User: My target is a PPOX class probable F420-dependent enzyme from Actinomycetes. Which site does my antibody Fv cover?

Target: MTADDRHLAFLAEHRWGVLATVKRDGRPQLSNVGYAYDPAQRLFRVSVTADRAKTRNLLADPRVTLHVSSPDFWSWVAVEGTAELTPVAADPHDATVDELVAYYRGVSGEHEDWDDYRRAMVADRRLVVRFAPTHTYGQLSG

Starting Fv: VH: QVQLVQSGAEVKKPGASVKVSCKAFGYNIFEGHMHWVRQAPGQGLEWVGWIDGFYGSTRYAQKFQGRVTMTRDTSISTAYMELSRLRSDDTAVYYCARRFDKQNELTVSWGQGTMVTVSS VL: DIQMTQSPSSVSASVGDRVTIACQASQYISNELNWYQQRPGKAPQLLIYKASTLASGVPSRFSGSGSGTDFTLTINSLQPEDFATYYCQQRYSSVRTFGGGTKLEIK

Computed backbone of the complex, before any changes:
């Protein structure tokens, strides 16, 4: 089992991390995010709104890093990738909202009202940031 | 094991507000929805609403619209229900409840209930 | 909001009896109906979901049936622990509603 395989297994067991994007001046912007990782596709997904700073940063520079720590702080993994952004949700049944539904299932499970969720994704102007892992590093303490 | 622990009994006067808490152990409320259900003495169950722990969005029964606010603080894994402009017919035990859908098995965990008494 | 009507409101029965409780929705709810059992002084417990699927750990003497607007909970061969109040609940609408309850008492 490679170090990358162990890192990705750790990421598959967690849902919360710090997303780093690159600002125009090269300084990282950090924010807390919920993420869904699909091991079969090797694909990370994060839900964002169209008008947030992280979204604007990714349009200009698609490099992304996600940092995830265990609750006790002693295990952590960083994963790097190049972001692809879906179109902004425009219709409750468009492909972006379908992907936002899949994202929610991965992070939180079944929603108690999917029709309301779909409408909210459009109203919030949500989209999905996807990235495949290109490099991992970290420390697994157990 | 999942456990939901609610705040203690409250006695309020008509017109006041009450805020009941529900702390989750065994999972973080950022996952899934928290429901609130009440039961007046000697009466049946009445659904109040739910809050989506992930996004914080809510849905309320029509009779509570404008008087109830549900919130959560994911940093301490706690959900809240605040009911304002209390009336004597708001006297009830208030429960929080959480459904879990795991491997085609559905379970529901309930808090122990919080008695809210509204009297003049 | 969808109104749920339970009947009867109470029933007296003996250990070993078969009991049937009805629940009727004011409009179509597919099979999105749950049944809960509540013992005095306790929080409710899920018995049946999706009209007919038994929750984990629920004895096979409990069964549910129905679809659309008319639903039934059946308890075969009552046991002492089955004397409780039973509620139906629809989850077809995002605004959930309960039936008025059926109190099952020992005869």
């Amino acid at each position: 089992m490679t170090a990358d395989d162990r890192h990705l297994a750790f990421l598959a067991e967690h849902r919360w991390g710090v997303l780093a994007t690159v600002k125009r001046d090269g300084r990282p912007q950090l924010s807390n995010v919920g993420y869904a990782y699909d091991p079969a596709q090797r694909l990370f997904r994060v839900s964002v709104t169209a008008d947030r700073a992280k979204t604007r940063n990714l349009l200009a520079d698609p490099r992304v890093t996600l940092h995830v720590s265990s609750p006790d702080f002693w295990s952590w993994v960083a994963v790097e990738g190049t972001a692809e952004l879906t179109p902004v949700a425009a219709d409750p049944h468009d492909a972006t909202v379908d992907e936002l539904v899949a994202y929610y299932r991965g992070v939180s499970g079944e929603h108690e009202d999917w029709d309301d969720y779909r409408r909210a994704m459009v109203a919030d102007r949500r989209l999905v940031v996807r990235f495949a892992p290109t490099h991992t590093y970290g420390q697994l303490s157990g | 094991q999942v456990q939901l622990v609610q705040s203690g009994a409250e006695v309020k006067k008509p017109g006041a507000s009450v805020k009941v808490s529900c702390k989750a152990f065994g999972y973080n409320i950022f996952e899934g929805h928290m429901h609130w259900v009440r039961q007046a003495p000697g009466q049946g169950l009445e659904w109040v609403g739910w809050i989506d722990g992930f996004y914080g969005s809510t849905r309320y029964a029509q009779k509570f619209q404008g008087r109830v606010t549900m919130t959560r603080d994911t940093s301490i894994s706690t959900a809240y229900m605040e009911l304002s402009r209390l009336r004597s017919d708001d006297t009830a035990v208030y429960y929080c409840a959480r459904r879990f859908d795991k491997q085609n098995e559905l379970t529901v965990s309930w808090g122990q209930g919080t008695m809210v008494t509204v009297s003049s | 909001d969808i109104q749920m009507t339970q009947s009867p409101s109470s029933v007296s029965a003996s250990v070993g009896d078969r009991v049937t409780i009805a629940c009727q929705a004011s409009q179509y709810i597919s099979n999105e109906l749950n049944w809960y059992q509540q013992r005095p002084g306790k929080a409710p417990q899920l018995l049946i979901y999706k009209a007919s699927t038994l929750a984990s750990g629920v004895p096979s003497r409990f069964s549910g049936s129905g679809s659309g607007t008319d639903f039934t909970l059946t308890i075969n061969s009552l046991q002492p622990e089955d004397f409780a109040t039973y509620y139906c609940q629809q989850r077809y609408s995002s605004v959930r509603t309960f039936g008025g309850g059926t109190k099952l008492e020992i005869k």

Advisor: The site centres on target residues 103 to 121, two helical stretches joined by an acidic loop, with Arg15 and Trp16 alongside. Numbering is sequential along each chain, not an antibody scheme. All structures and outcomes here are computed, and none is measured.

User: What do heavy-chain p.Gly32Tyr and p.Asp101Thr do together?

Advisor: Predicted affinity falls sharply, so the start remains the current lead. Gly32 in CDR-H1 hydrogen-bonds through its backbone to target Ser108, while Asp101 in CDR-H3 only grazes target Glu110. The variant has no reliable pose. Tyrosine may crowd that close approach, but neither substitution is isolated.

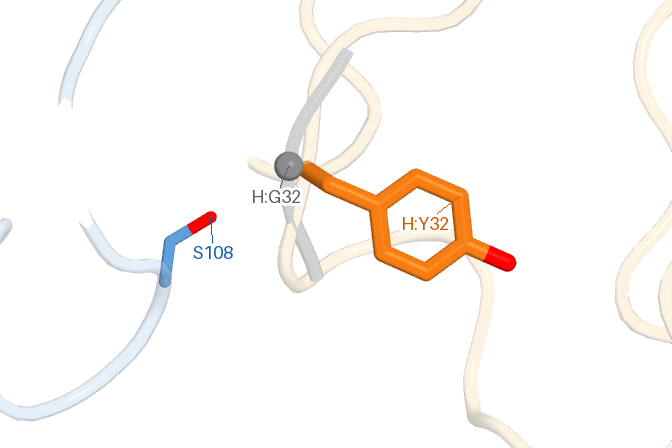
Heavy-chain p.Gly32Tyr is laid onto the earlier pose beside target Ser108, with the old side chain gray, the new orange and the target blue. Dashes in these pictures mark polar contacts in a single prediction; the text follows the consensus of the predictions, so the two can differ.

User: And heavy-chain p.Lys102Phe?

Advisor: Predicted affinity rises, making this the current lead. The CDR-H3 lysine has no lasting contact, whereas phenylalanine rests against target Arg15 and Gly109. A flat, neutral ring plausibly suits arginine better than another positive charge does.

Heavy-chain Phe30 and Asp101 gain backbone hydrogen bonds to target Ser108 and Glu110 respectively, and heavy-chain Phe100 settles against Ser108. Heavy-chain Gly32 loses its bond to that serine's backbone, and light-chain Ser94 loses its hold on target Asp113.

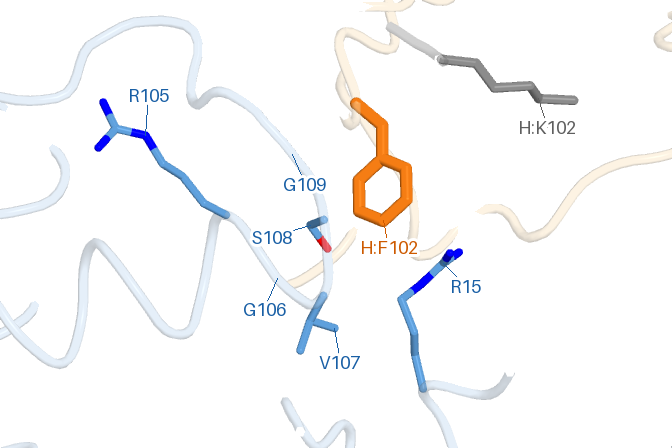
Heavy-chain p.Lys102Phe appears near target Arg15 and Gly109, with the old binder laid onto the new pose.

User: What about heavy-chain p.Phe30Gln?

Advisor: It is predicted to stabilize the complex and is carried forward. Both residues lie against target Trp16 and bond through the backbone to target Ser108. The benefit may be indirect: heavy-chain Glu31 gains a hydrogen bond to Trp16, and heavy-chain Trp50 meets target Asp113.

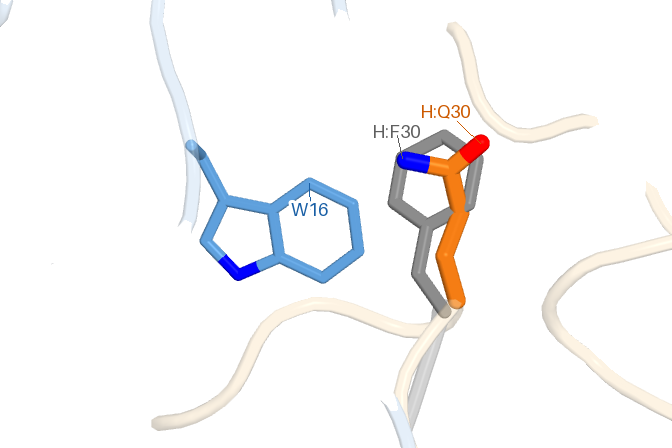
Heavy-chain p.Phe30Gln is shown beside target Trp16.

User: How does heavy-chain p.Gly32Asn fare?

Advisor: Predicted affinity decreases greatly. Glycine's backbone bond to target Ser108 gives way to an uncertain pose, suggesting little room for a side chain.

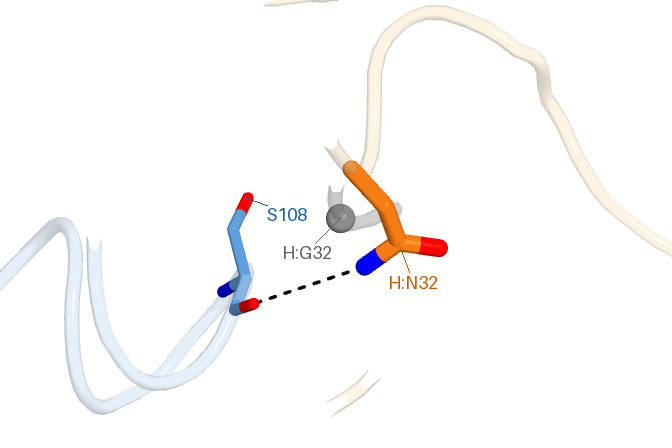
Heavy-chain p.Gly32Asn is shown with target Ser108.

User: And heavy-chain p.Arg99Val?

Advisor: Predicted affinity is about unchanged, so arginine stays. Its salt bridge from CDR-H3 to target Glu112 dwindles to a faint contact with valine. Light-chain Arg91 and Arg96 also pair with that glutamate, perhaps making this bridge dispensable.

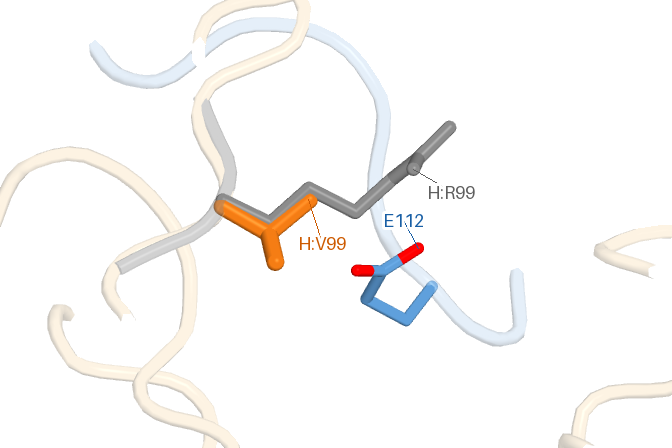
Heavy-chain p.Arg99Val is drawn with target Glu112.

User: What does heavy-chain p.Asn104Gly do?

Advisor: Predicted affinity holds roughly level, and the current lead stands. Neither residue at this CDR-H3 position steadily touches the target. Heavy-chain Arg59 loses its salt bridge to target Asp113 without evident cost.

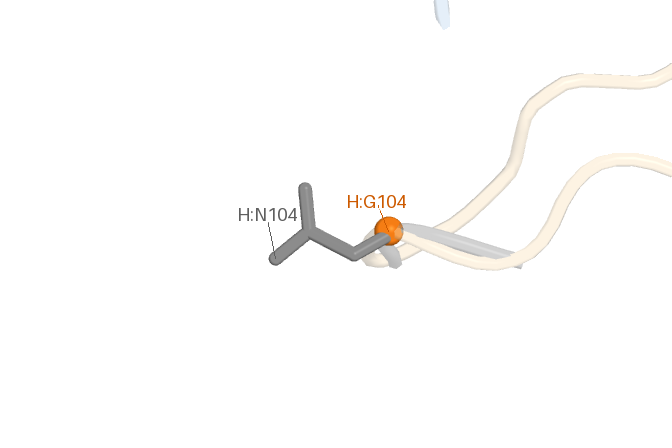
Heavy-chain p.Asn104Gly appears with no target residue near enough to draw.

User: And heavy-chain p.Asp52Glu?

Advisor: Predicted affinity scarcely moves, so aspartate remains in CDR-H2. It hydrogen-bonds to target Tyr104 and His111, while the longer glutamate keeps only Tyr104. Heavy-chain Gly32 also loses its bond to target Ser108.

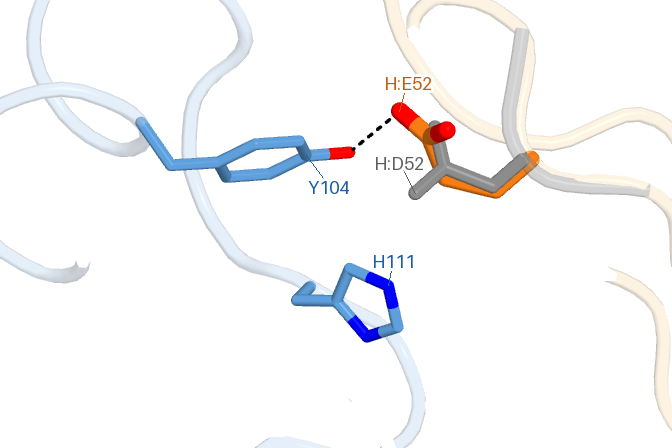
Heavy-chain p.Asp52Glu is shown with target Tyr104 and His111.

User: What about heavy-chain p.Arg99Tyr with p.Phe102Leu?

Advisor: The pair is predicted to destabilize the complex. Tyrosine forfeits the salt bridge to target Glu112. Phenylalanine's packing against target Arg15, Gly106 and Gly109 gives way to leucine's glancing contacts. Since valine is tolerated at 99, the lost ring is the likelier cause, though this variant cannot separate them.

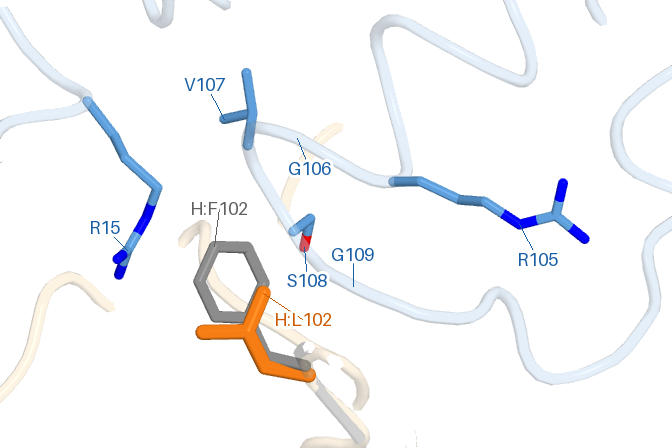
Heavy-chain p.Phe102Leu is drawn with target Arg15 and Arg105 through Gly109.

User: And heavy-chain p.Ser57Asn with p.Phe102Leu?

Advisor: Predicted affinity falls steeply. In the current lead, Ser57 in CDR-H2 just brushes target His111, while Phe102 is well packed. The variant cannot be placed confidently, so contacts cannot apportion the loss.

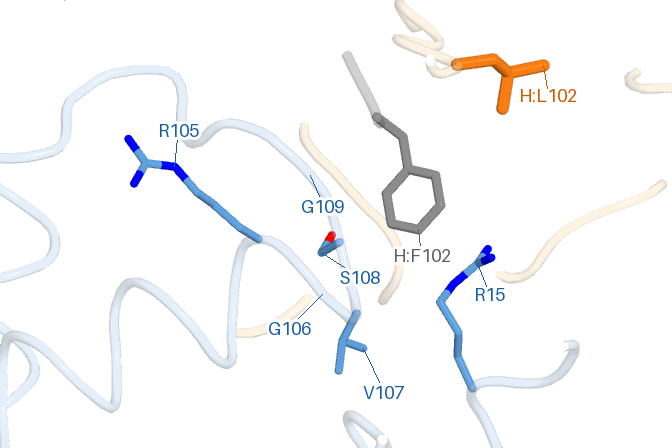
Heavy-chain p.Phe102Leu is laid onto the earlier pose near target Arg15 and Arg105 through Gly109.

User: How about heavy-chain p.Phe100Val?

Advisor: It is predicted to destabilize the complex severely. Phenylalanine leans on target Ser108, while the shorter valine makes no stable contact. Heavy-chain Gln30 and Gly32 also lose their backbone bonds to that serine, so the ring may help seat CDR-H1.

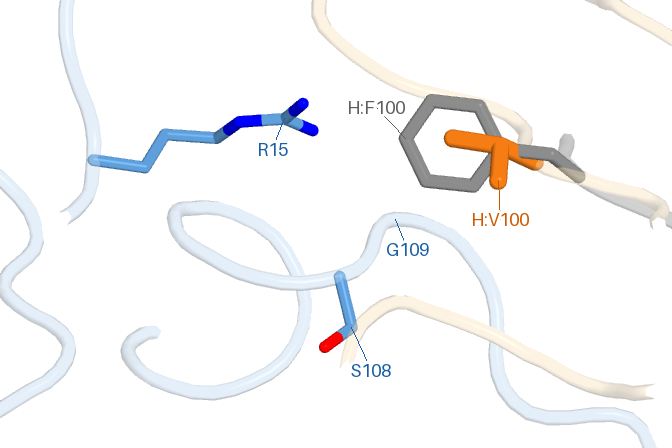
Heavy-chain p.Phe100Val is shown with target Arg15, Ser108 and Gly109.

User: What do heavy-chain p.Gly32Tyr and p.His33Asn do?

Advisor: Predicted affinity decreases sharply, with no dependable pose. In the current lead, Gly32 bonds to target Ser108, and His33 lies against target His111 and Glu112, bonding to the latter's backbone. Replacing glycine could suffice to explain the loss, leaving histidine's importance unresolved.

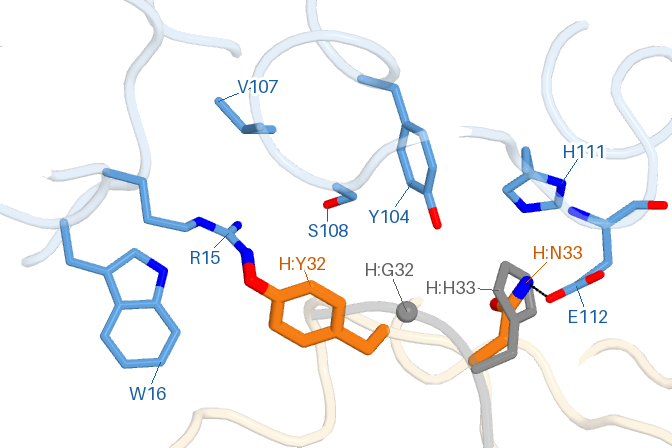
Heavy-chain p.Gly32Tyr and p.His33Asn appear among target residues including Ser108, His111 and Glu112.

User: And heavy-chain p.Glu31Gln?

Advisor: Predicted affinity stays much the same, and glutamate is retained. Glutamine still touches target Trp16 but gives up the hydrogen bond to it and the salt bridge to target Arg15. Heavy-chain Gly32 also loses its bond. A new hydrogen bond to target Val107's backbone may compensate.

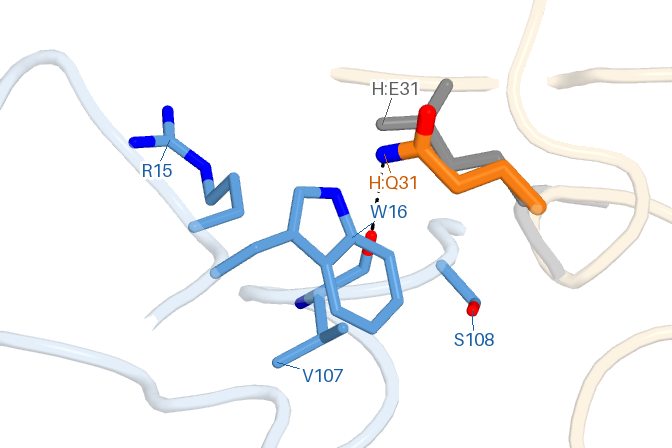
Heavy-chain p.Glu31Gln is drawn with target Arg15, Trp16, Val107 and Ser108.

User: What about heavy-chain p.Arg99Asn with p.Phe102Met?

Advisor: Predicted affinity falls. Asparagine cannot keep the salt bridge to target Glu112, and heavy-chain His35 loses contact there too. Methionine meets target Ser108 and Gly109 but leaves Arg15 and Gly106. Its flexible chain may replace a ring poorly, although either substitution could contribute.

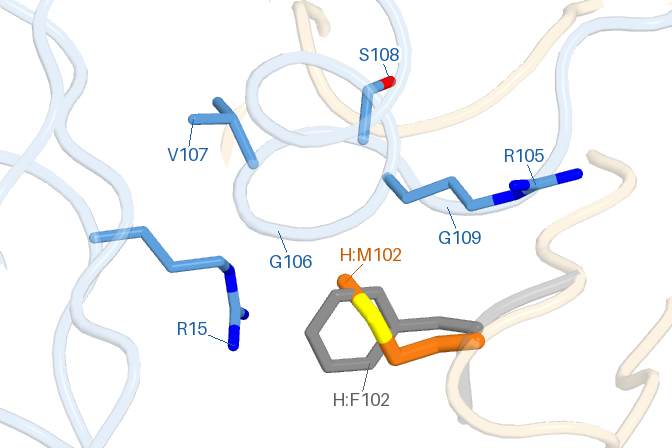
Heavy-chain p.Phe102Met is shown with target Arg15 and Arg105 through Gly109.

User: And heavy-chain p.Gly32Gln?

Advisor: This is predicted to destabilize the complex greatly, and no trustworthy pose emerges. Other variants lose glycine's bond to target Ser108 harmlessly, so crowding or backbone strain seems a better explanation than that bond alone.

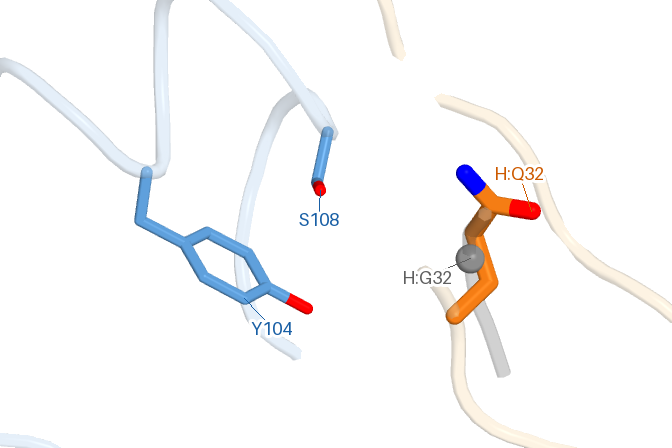
Heavy-chain p.Gly32Gln appears beside target Tyr104 and Ser108.

User: How does heavy-chain p.Gly32Ser fare with light-chain p.Ser94His?

Advisor: Predicted affinity decreases. Heavy-chain Ser32 lacks glycine's bond to target Ser108, and neighbouring Gln30 loses its contacts, although Glu31 picks up a backbone bond to that target serine. In CDR-L3, histidine turns a marginal contact with target Asp113 into a hydrogen bond. That bond or serine's smallness may explain why the loss is milder than with other glycine replacements.

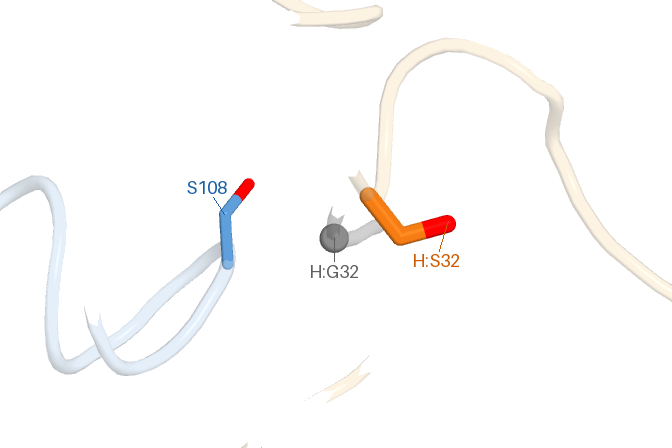
Heavy-chain p.Gly32Ser is drawn with target Ser108.

User: And heavy-chain p.Phe54Leu with light-chain p.Arg96Asn?

Advisor: Predicted affinity increases, and both enter the current lead. Leucine in CDR-H2 keeps the hydrophobic contacts with target Trp16, Tyr104 and Val107, dropping Tyr103. Asparagine in CDR-L3 gives up all of arginine's contacts with target Glu112, including a salt bridge, while light-chain Ser94 regains its hydrogen bond to target Asp113. These contacts do not readily explain the gain, and neither substitution can be credited alone.

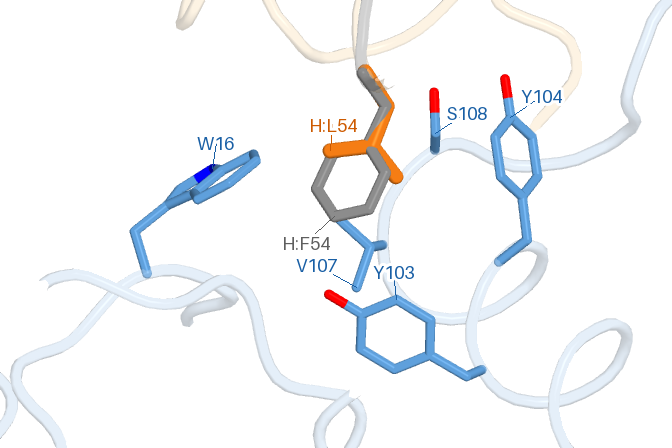
Heavy-chain p.Phe54Leu is shown with target Trp16, Tyr103, Tyr104, Val107 and Ser108.

User: What does heavy-chain p.Phe102Leu do by itself?

Advisor: Predicted affinity falls sharply, so phenylalanine stays. Its ring presses against target Arg15 and Gly106, whereas leucine only skims target Arg15, Arg105 and Gly109. This patch seems to need a broad, flat face. The contacts leave unexplained why the earlier pairing with heavy-chain p.Arg99Tyr costs less.

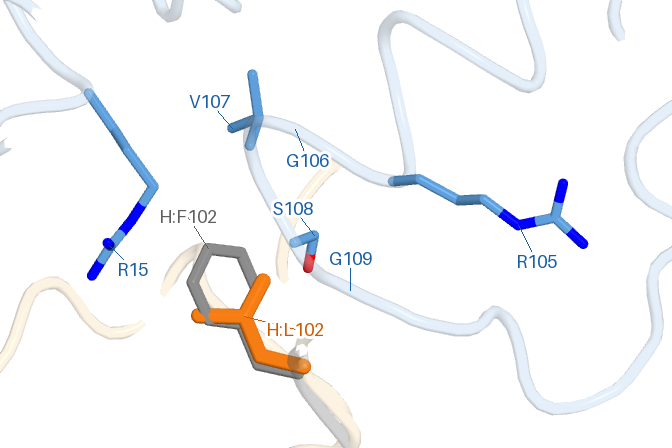
Heavy-chain p.Phe102Leu appears with target Arg15 and Arg105 through Gly109.

User: Which design ranks highest overall?

Advisor: The one carrying heavy-chain p.Phe30Gln, p.Phe54Leu and p.Lys102Phe with light-chain p.Arg96Asn. Its predicted affinity is far above the start's, and its interface is confidently modelled.

Its sequence: VH: QVQLVQSGAEVKKPGASVKVSCKAFGYNIQEGHMHWVRQAPGQGLEWVGWIDGLYGSTRYAQKFQGRVTMTRDTSISTAYMELSRLRSDDTAVYYCARRFDFQNELTVSWGQGTMVTVSS VL: DIQMTQSPSSVSASVGDRVTIACQASQYISNELNWYQQRPGKAPQLLIYKASTLASGVPSRFSGSGSGTDFTLTINSLQPEDFATYYCQQRYSSVNTFGGGTKLEIK

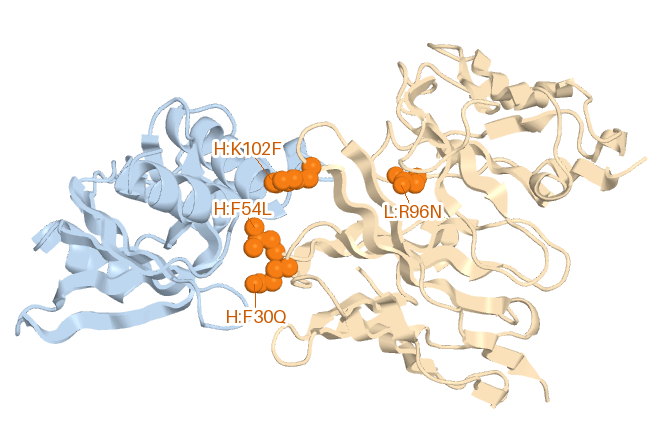
The whole final complex shows the target in pale blue, the binder in pale orange and side chains differing from the start as orange spheres.

User: What does this target want from a binder?

Advisor: The predictions favor a close fit around target Ser108: glycine at heavy-chain 32, phenylalanine at 100, and another phenylalanine at 102 against target Arg15. They also prefer glutamine to phenylalanine at heavy-chain 30, and favor heavy-chain Leu54 with light-chain Asn96 as a pair.

Heavy-chain Leu54 and Tyr55 cover the hydrophobic surface around target Tyr104, which accepts either acid at heavy-chain 52. Heavy-chain His33, Trp50 and Arg59 and light-chain Arg91 meet the acidic loop, though none is tested alone. Some salt bridges appear optional, since heavy-chain 31 tolerates glutamine and 99 tolerates valine. On the heavy chain, avoid adding a side chain at 32 or trading the rings at 100 and 102 for aliphatic groups.